# An antibody Fv at the helical surface of ModE

## The covered surface

The binder covers a largely helical surface of ModE, a DNA-binding transcriptional regulator from Bacillota. This surface is rich in glutamate, lysine and glutamine, whose side chains offer both polar tips for hydrogen bonding and aliphatic stems for nonpolar contact. All structures and changes in binding described here are computational predictions, not experimental observations.

Target sequence: MKSYLPKRFDFRVRVFMEEPDFGKGVAQLLSLTREKGSLSAAYKSMGMAASKAWKILNRAEADLGVKLVERKSGGKQGGGSHLTPEGEDILNRYENFQKEVAEAVKRSFIKNFGNSGES

Starting Fv: VH: EVQLVQSGAEVKKPGASVKVSCKASGYDIDFDYHHWVRQAPGQGLEWIGYIRLFYGITTYRRKFQGRVTMTADTSTSTVYMELSSLRSEDTAVYYCARSDYGYNSRRRFDYWGQGTLVTVSS VL: DVQVTQSPSSLSASVGDRVTITCRSSQSLLYSNGKNYLSWYLHKPGKAPQLLIYEASSRASGVPDRFSGSGSGTDFTLTISSLQPEDFATYYCQQGYITPRTFGQGTKVEIK

Binder residues carry the prefix H: (heavy chain) or L: (light chain), and target residues have none. Numbering is sequential along each chain, not by an antibody scheme.

In the starting design, CDR-H2 spans the target from Lys24 and Ser31 across to Glu95. CDR-H3 reaches Arg34, Glu35 and the helix bearing Glu88 and Lys99, while CDR-L3 meets Glu35 and Lys36. Each variant is made from, and compared with, the current lead, initially this design.

## The CDR-H2 tip and CDR-L3

H:Y55F is predicted to bind far worse. H:Tyr55 lies against Lys24, Ala27, Gln28, Ser31 and Glu95, with a hydrogen bond to Glu95 and a backbone hydrogen bond to Gln28. Phenylalanine lacks only the hydroxyl, suggesting that the bond to Glu95 matters, although the variant cannot be placed reliably on the target.

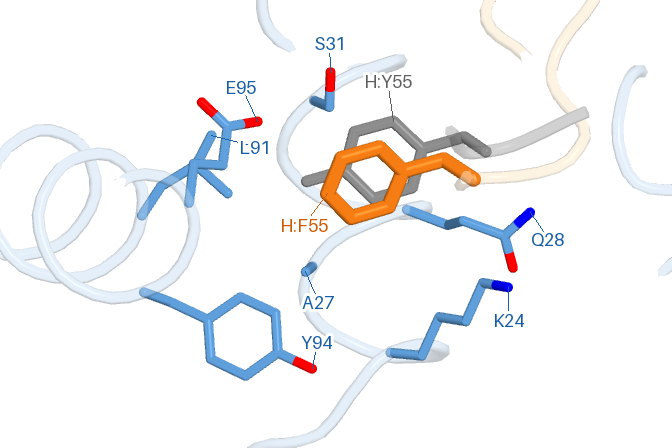
H:Y55F near Lys24, Gln28 and Glu95, with the old side chain in gray, the new one in orange and target residues in blue. Only one of the repeated predictions is pictured each time, with dashes for its possible hydrogen bonds; some don't hold up in repeat predictions, and the text doesn't count them.

With H:Y55Q, predicted affinity is much lower. The model finds no dependable binding arrangement. Glutamine can form hydrogen bonds, but probably supplies neither the reach nor the broad face of tyrosine.

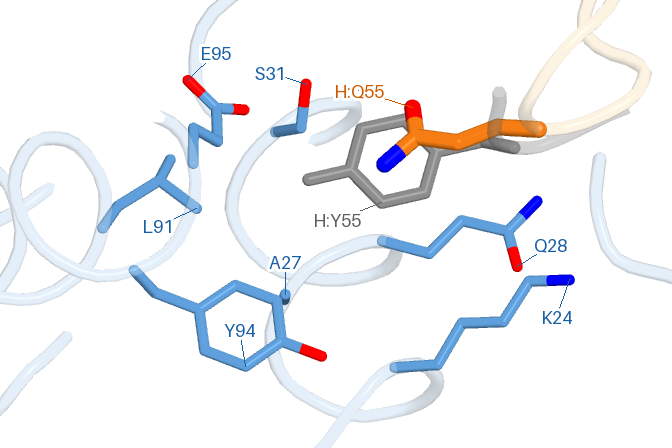
H:Y55Q among Ala27, Gln28, Ser31 and Glu95.

L:Y97S is predicted to be severely damaging. L:Tyr97 only grazes His82, yet the serine variant has no reliable placement. So marginal a contact does not explain the size of the loss.

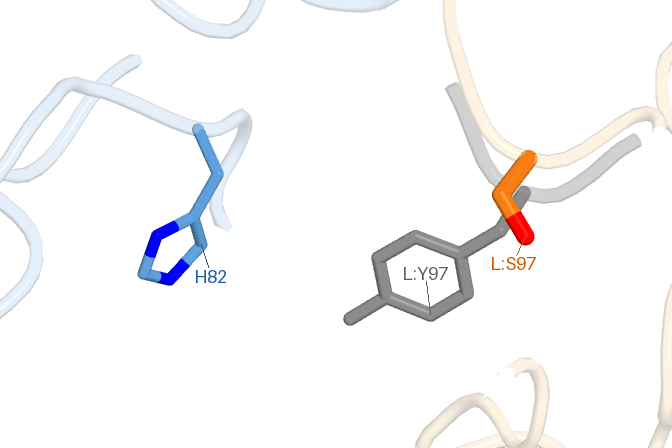
L:Y97S beside His82.

## CDR-H3 along the Glu88–Lys99 helix

H:Y103P is predicted to strengthen binding and becomes the current lead. The tyrosine rested on Glu88, whereas proline sits against Asn92; elsewhere, the backbone hydrogen bond between H:Tyr55 and Gln28 disappears. Proline restricts the backbone and may hold the loop in a shape suited to this helix.

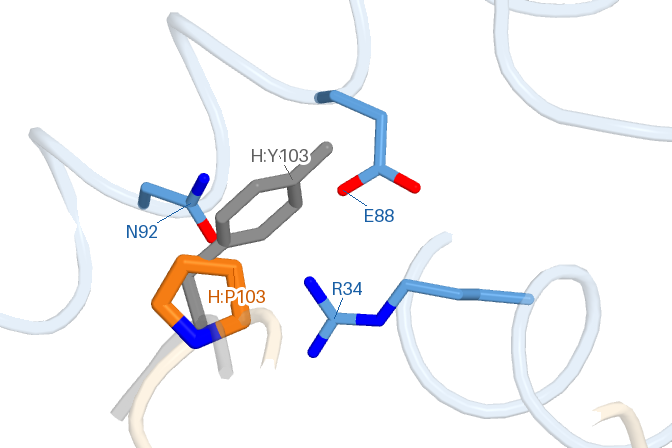
H:Y103P with Arg34, Glu88 and Asn92.

H:Y101F is predicted to be beneficial and joins H:Y103P in the current lead. The ring stays against Glu95 and Lys99, while a hydrogen bond to Asn96 gives way to simple packing, so the hydroxyl appears dispensable here. H:Arg52 also ceases to lie close to Arg34, which may ease repulsion.

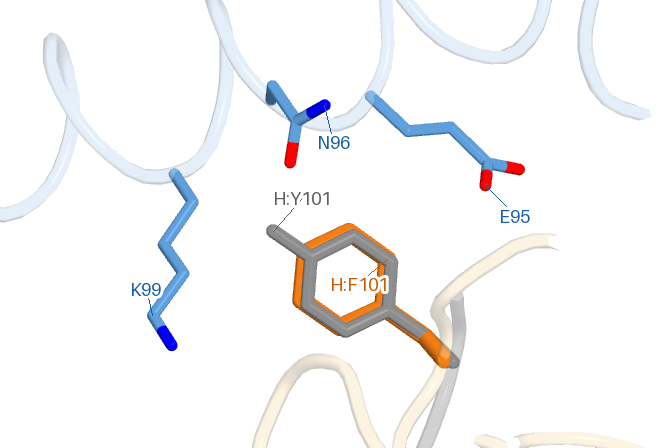
H:Y101F alongside Glu95, Asn96 and Lys99.

## Contacts around Glu95 and Glu35

H:Y55K is predicted to weaken binding greatly. It replaces the ring lying between Lys24 and Glu95 with a flexible cation, and the resulting complex is too uncertain to interpret. Lysine could in principle pair with Glu95, but the phenylalanine, glutamine and lysine variants together suggest that this site needs both ring and hydroxyl.

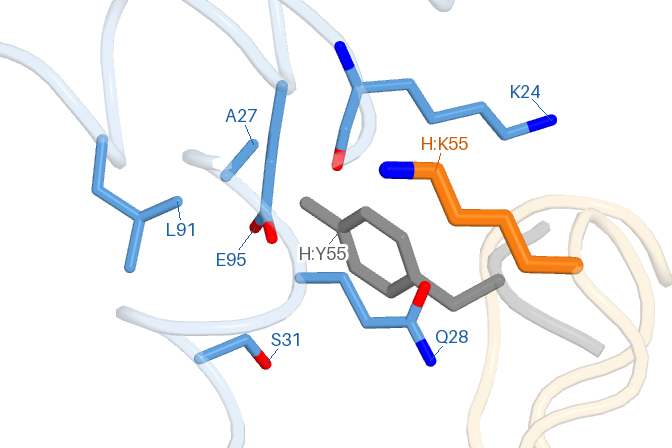
H:Y55K, superimposed on the earlier design's pose, near Lys24, Gln28 and Glu95.

The variant combining H:F101L and L:I98Y is predicted to bind worse. Leucine retains contact with Glu95 and Lys99 but not Asn96, and L:Tyr98 finds no stable partner where isoleucine met Lys36. H:Asp32 gains a salt bridge to Lys99 and H:Tyr50 a hydrogen bond to Glu35, but Glu35 loses its salt bridge with H:Arg106 and its main-chain pairing with L:Thr99. Neither mutation can be blamed alone.

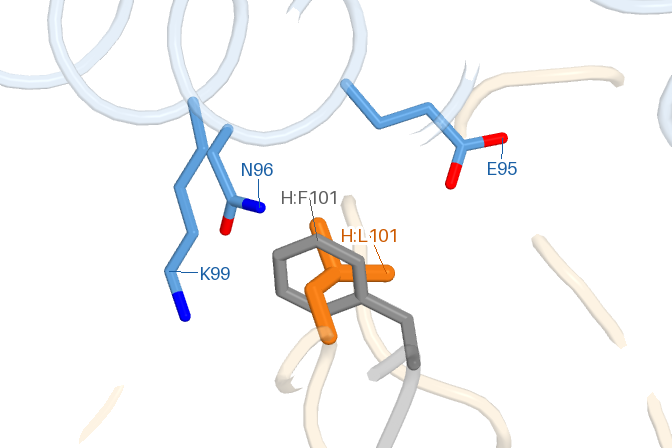
H:F101L with Glu95, Asn96 and Lys99.

H:R52Y is predicted to be strongly deleterious. H:Arg52 forms a hydrogen bond to Ser31 and a salt bridge with Glu95, while tyrosine merely brushes them. Neighboring packing is lost too, between H:Phe54 and Lys24 and between H:Tyr55 and Glu95. New light-chain contacts apparently cannot make up for the charged anchor.

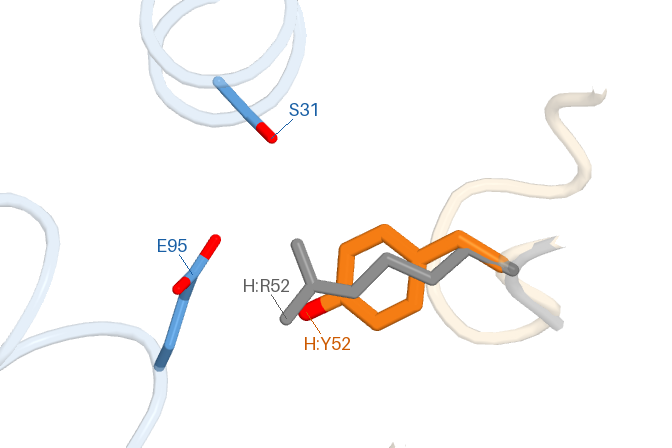
H:R52Y beside Ser31 and Glu95.

Predicted affinity is far lower for L:T99Y. Threonine hydrogen-bonds to the backbone of Glu35 through both its main chain and its side chain; tyrosine only leans on that residue. The salt bridges from H:Arg106 and L:Arg101 to Glu35 vanish, as does the contact of L:Ile98 with Lys36. The larger ring probably disrupts a closely fitted polar network.

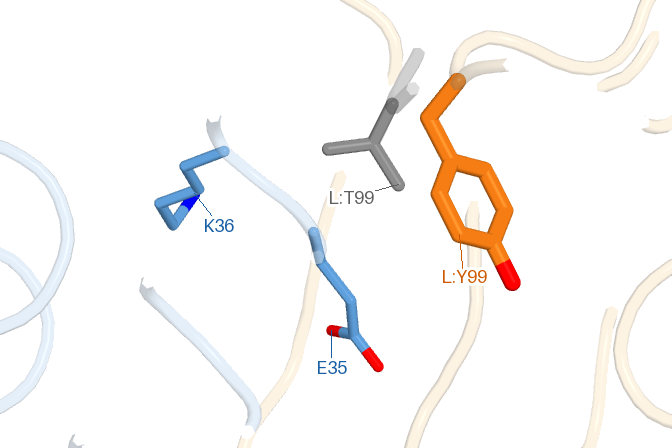
L:T99Y near Glu35 and Lys36.

Together, H:F101P and H:P103Y are predicted to weaken binding sharply. H:Pro101 scarcely reaches Glu95, giving up the ring's contacts with Asn96 and Lys99, while the restored H:Tyr103 meets Glu88 and Asn92. H:Arg106 moves its salt bridge from Glu35 to Glu95. Removing the ring and undoing the earlier proline may both contribute.

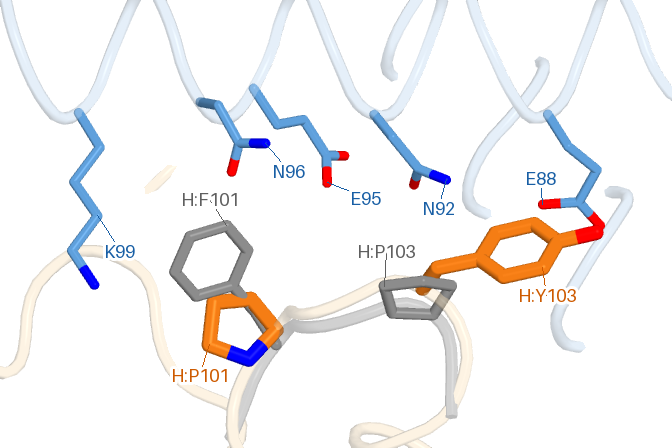
H:F101P and H:P103Y along Glu88, Asn92, Glu95, Asn96 and Lys99.

## Heavy-chain positions near Leu32 and Lys99

H:I57T is predicted to be neutral, and the current lead is unchanged. Isoleucine rests against Leu32, whereas threonine only skims Leu32 and Gln28. Gains elsewhere, including a hydrogen bond from H:Tyr33 to Ser31, may offset the lost links from H:Arg106 to Glu35 and from L:Tyr31 to Glu88.

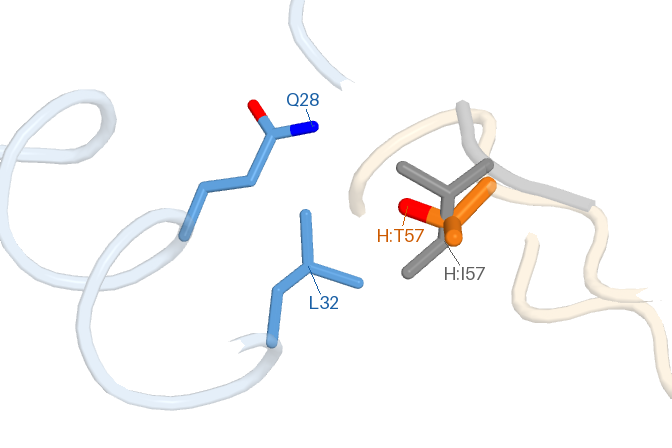
H:I57T beside Gln28 and Leu32.

H:D100Y leaves predicted affinity about the same and is not carried forward. Aspartate has no persistent target contact and tyrosine makes only a glancing one with Lys99, consistent with a peripheral position.

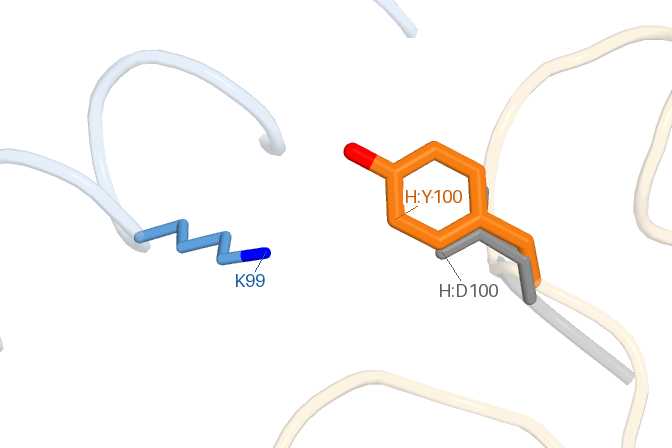
H:D100Y near Lys99.

## The Leu32–Glu35 helical turn

H:R106G is predicted to be advantageous and enters the current lead. Arginine formed a salt bridge with Glu35 but also lay against the positively charged Arg34; glycine hardly contacts Glu35. Relief of repulsion may outweigh the lost bridge. Rearrangements could contribute as well: H:Arg107 pairs with Glu88 as L:Tyr31 leaves it for His82, and H:Tyr33 settles against Glu35.

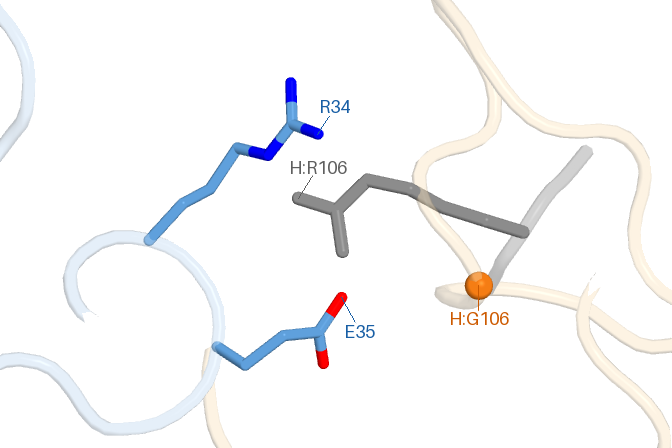
H:R106G with Arg34 and Glu35.

The variant carrying H:Y50L and H:I57V is predicted to bind better and becomes the current lead. Valine preserves the contact with Leu32, while leucine largely withdraws from Glu35, where tyrosine had rested. Glu35 gains a hydrogen bond from H:Thr59 and loses its contacts with H:Tyr33, and the bridge between H:Arg107 and Glu88 disappears. Smaller side chains may let CDR-H2 fit more closely, but the mutations' separate effects are unresolved.

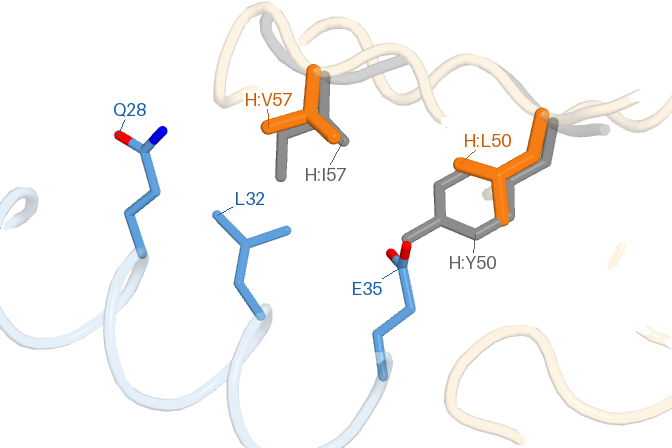
H:Y50L and H:I57V near Gln28, Leu32 and Glu35.

## The whole interface

This lead is the best design overall, carrying H:Y50L, H:I57V, H:Y101F, H:Y103P and H:R106G with an unchanged light chain. It is predicted to bind far better than the starting Fv, and its interface is modelled with confidence.

Final Fv: VH: EVQLVQSGAEVKKPGASVKVSCKASGYDIDFDYHHWVRQAPGQGLEWIGLIRLFYGVTTYRRKFQGRVTMTADTSTSTVYMELSSLRSEDTAVYYCARSDFGPNSGRRFDYWGQGTLVTVSS VL: DVQVTQSPSSLSASVGDRVTITCRSSQSLLYSNGKNYLSWYLHKPGKAPQLLIYEASSRASGVPDRFSGSGSGTDFTLTISSLQPEDFATYYCQQGYITPRTFGQGTKVEIK

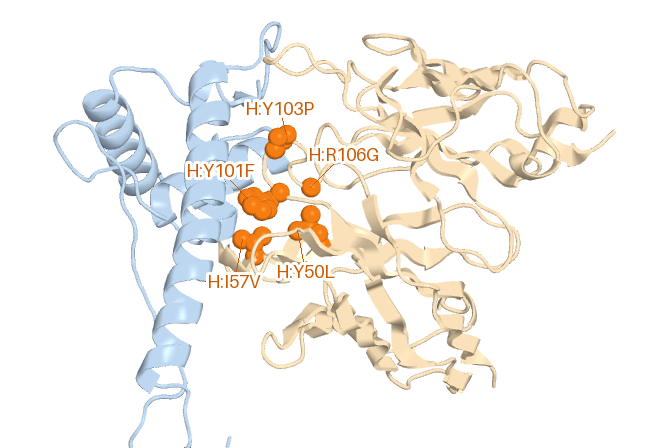
The final complex, with ModE in pale blue, the binder in pale orange and side chains that differ from the start as orange spheres.

The predictions favor a binder anchored around Glu95, with tyrosine at H:55 for both ring and hydroxyl, arginine at H:52 for the salt bridge, and phenylalanine at H:101 to cover Glu95, Asn96 and Lys99. H:Phe31 and H:Phe54 extend this aromatic surface, although neither is varied. In the light chain, the predictions favor a small hydrogen-bonding threonine at L:99 against the Glu35 backbone, and retention of L:Tyr97, which bonds to Lys72 and His82 in the final model.

Around these anchors, the predictions favor smaller side chains: proline at H:103, glycine at H:106, and leucine at H:50 together with valine at H:57. They argue against a positive charge at H:106 beside Arg34, a bulky ring at H:52 or L:99, and treating all tyrosine hydroxyls alike, since the one at H:101 appears expendable and the one at H:55 does not.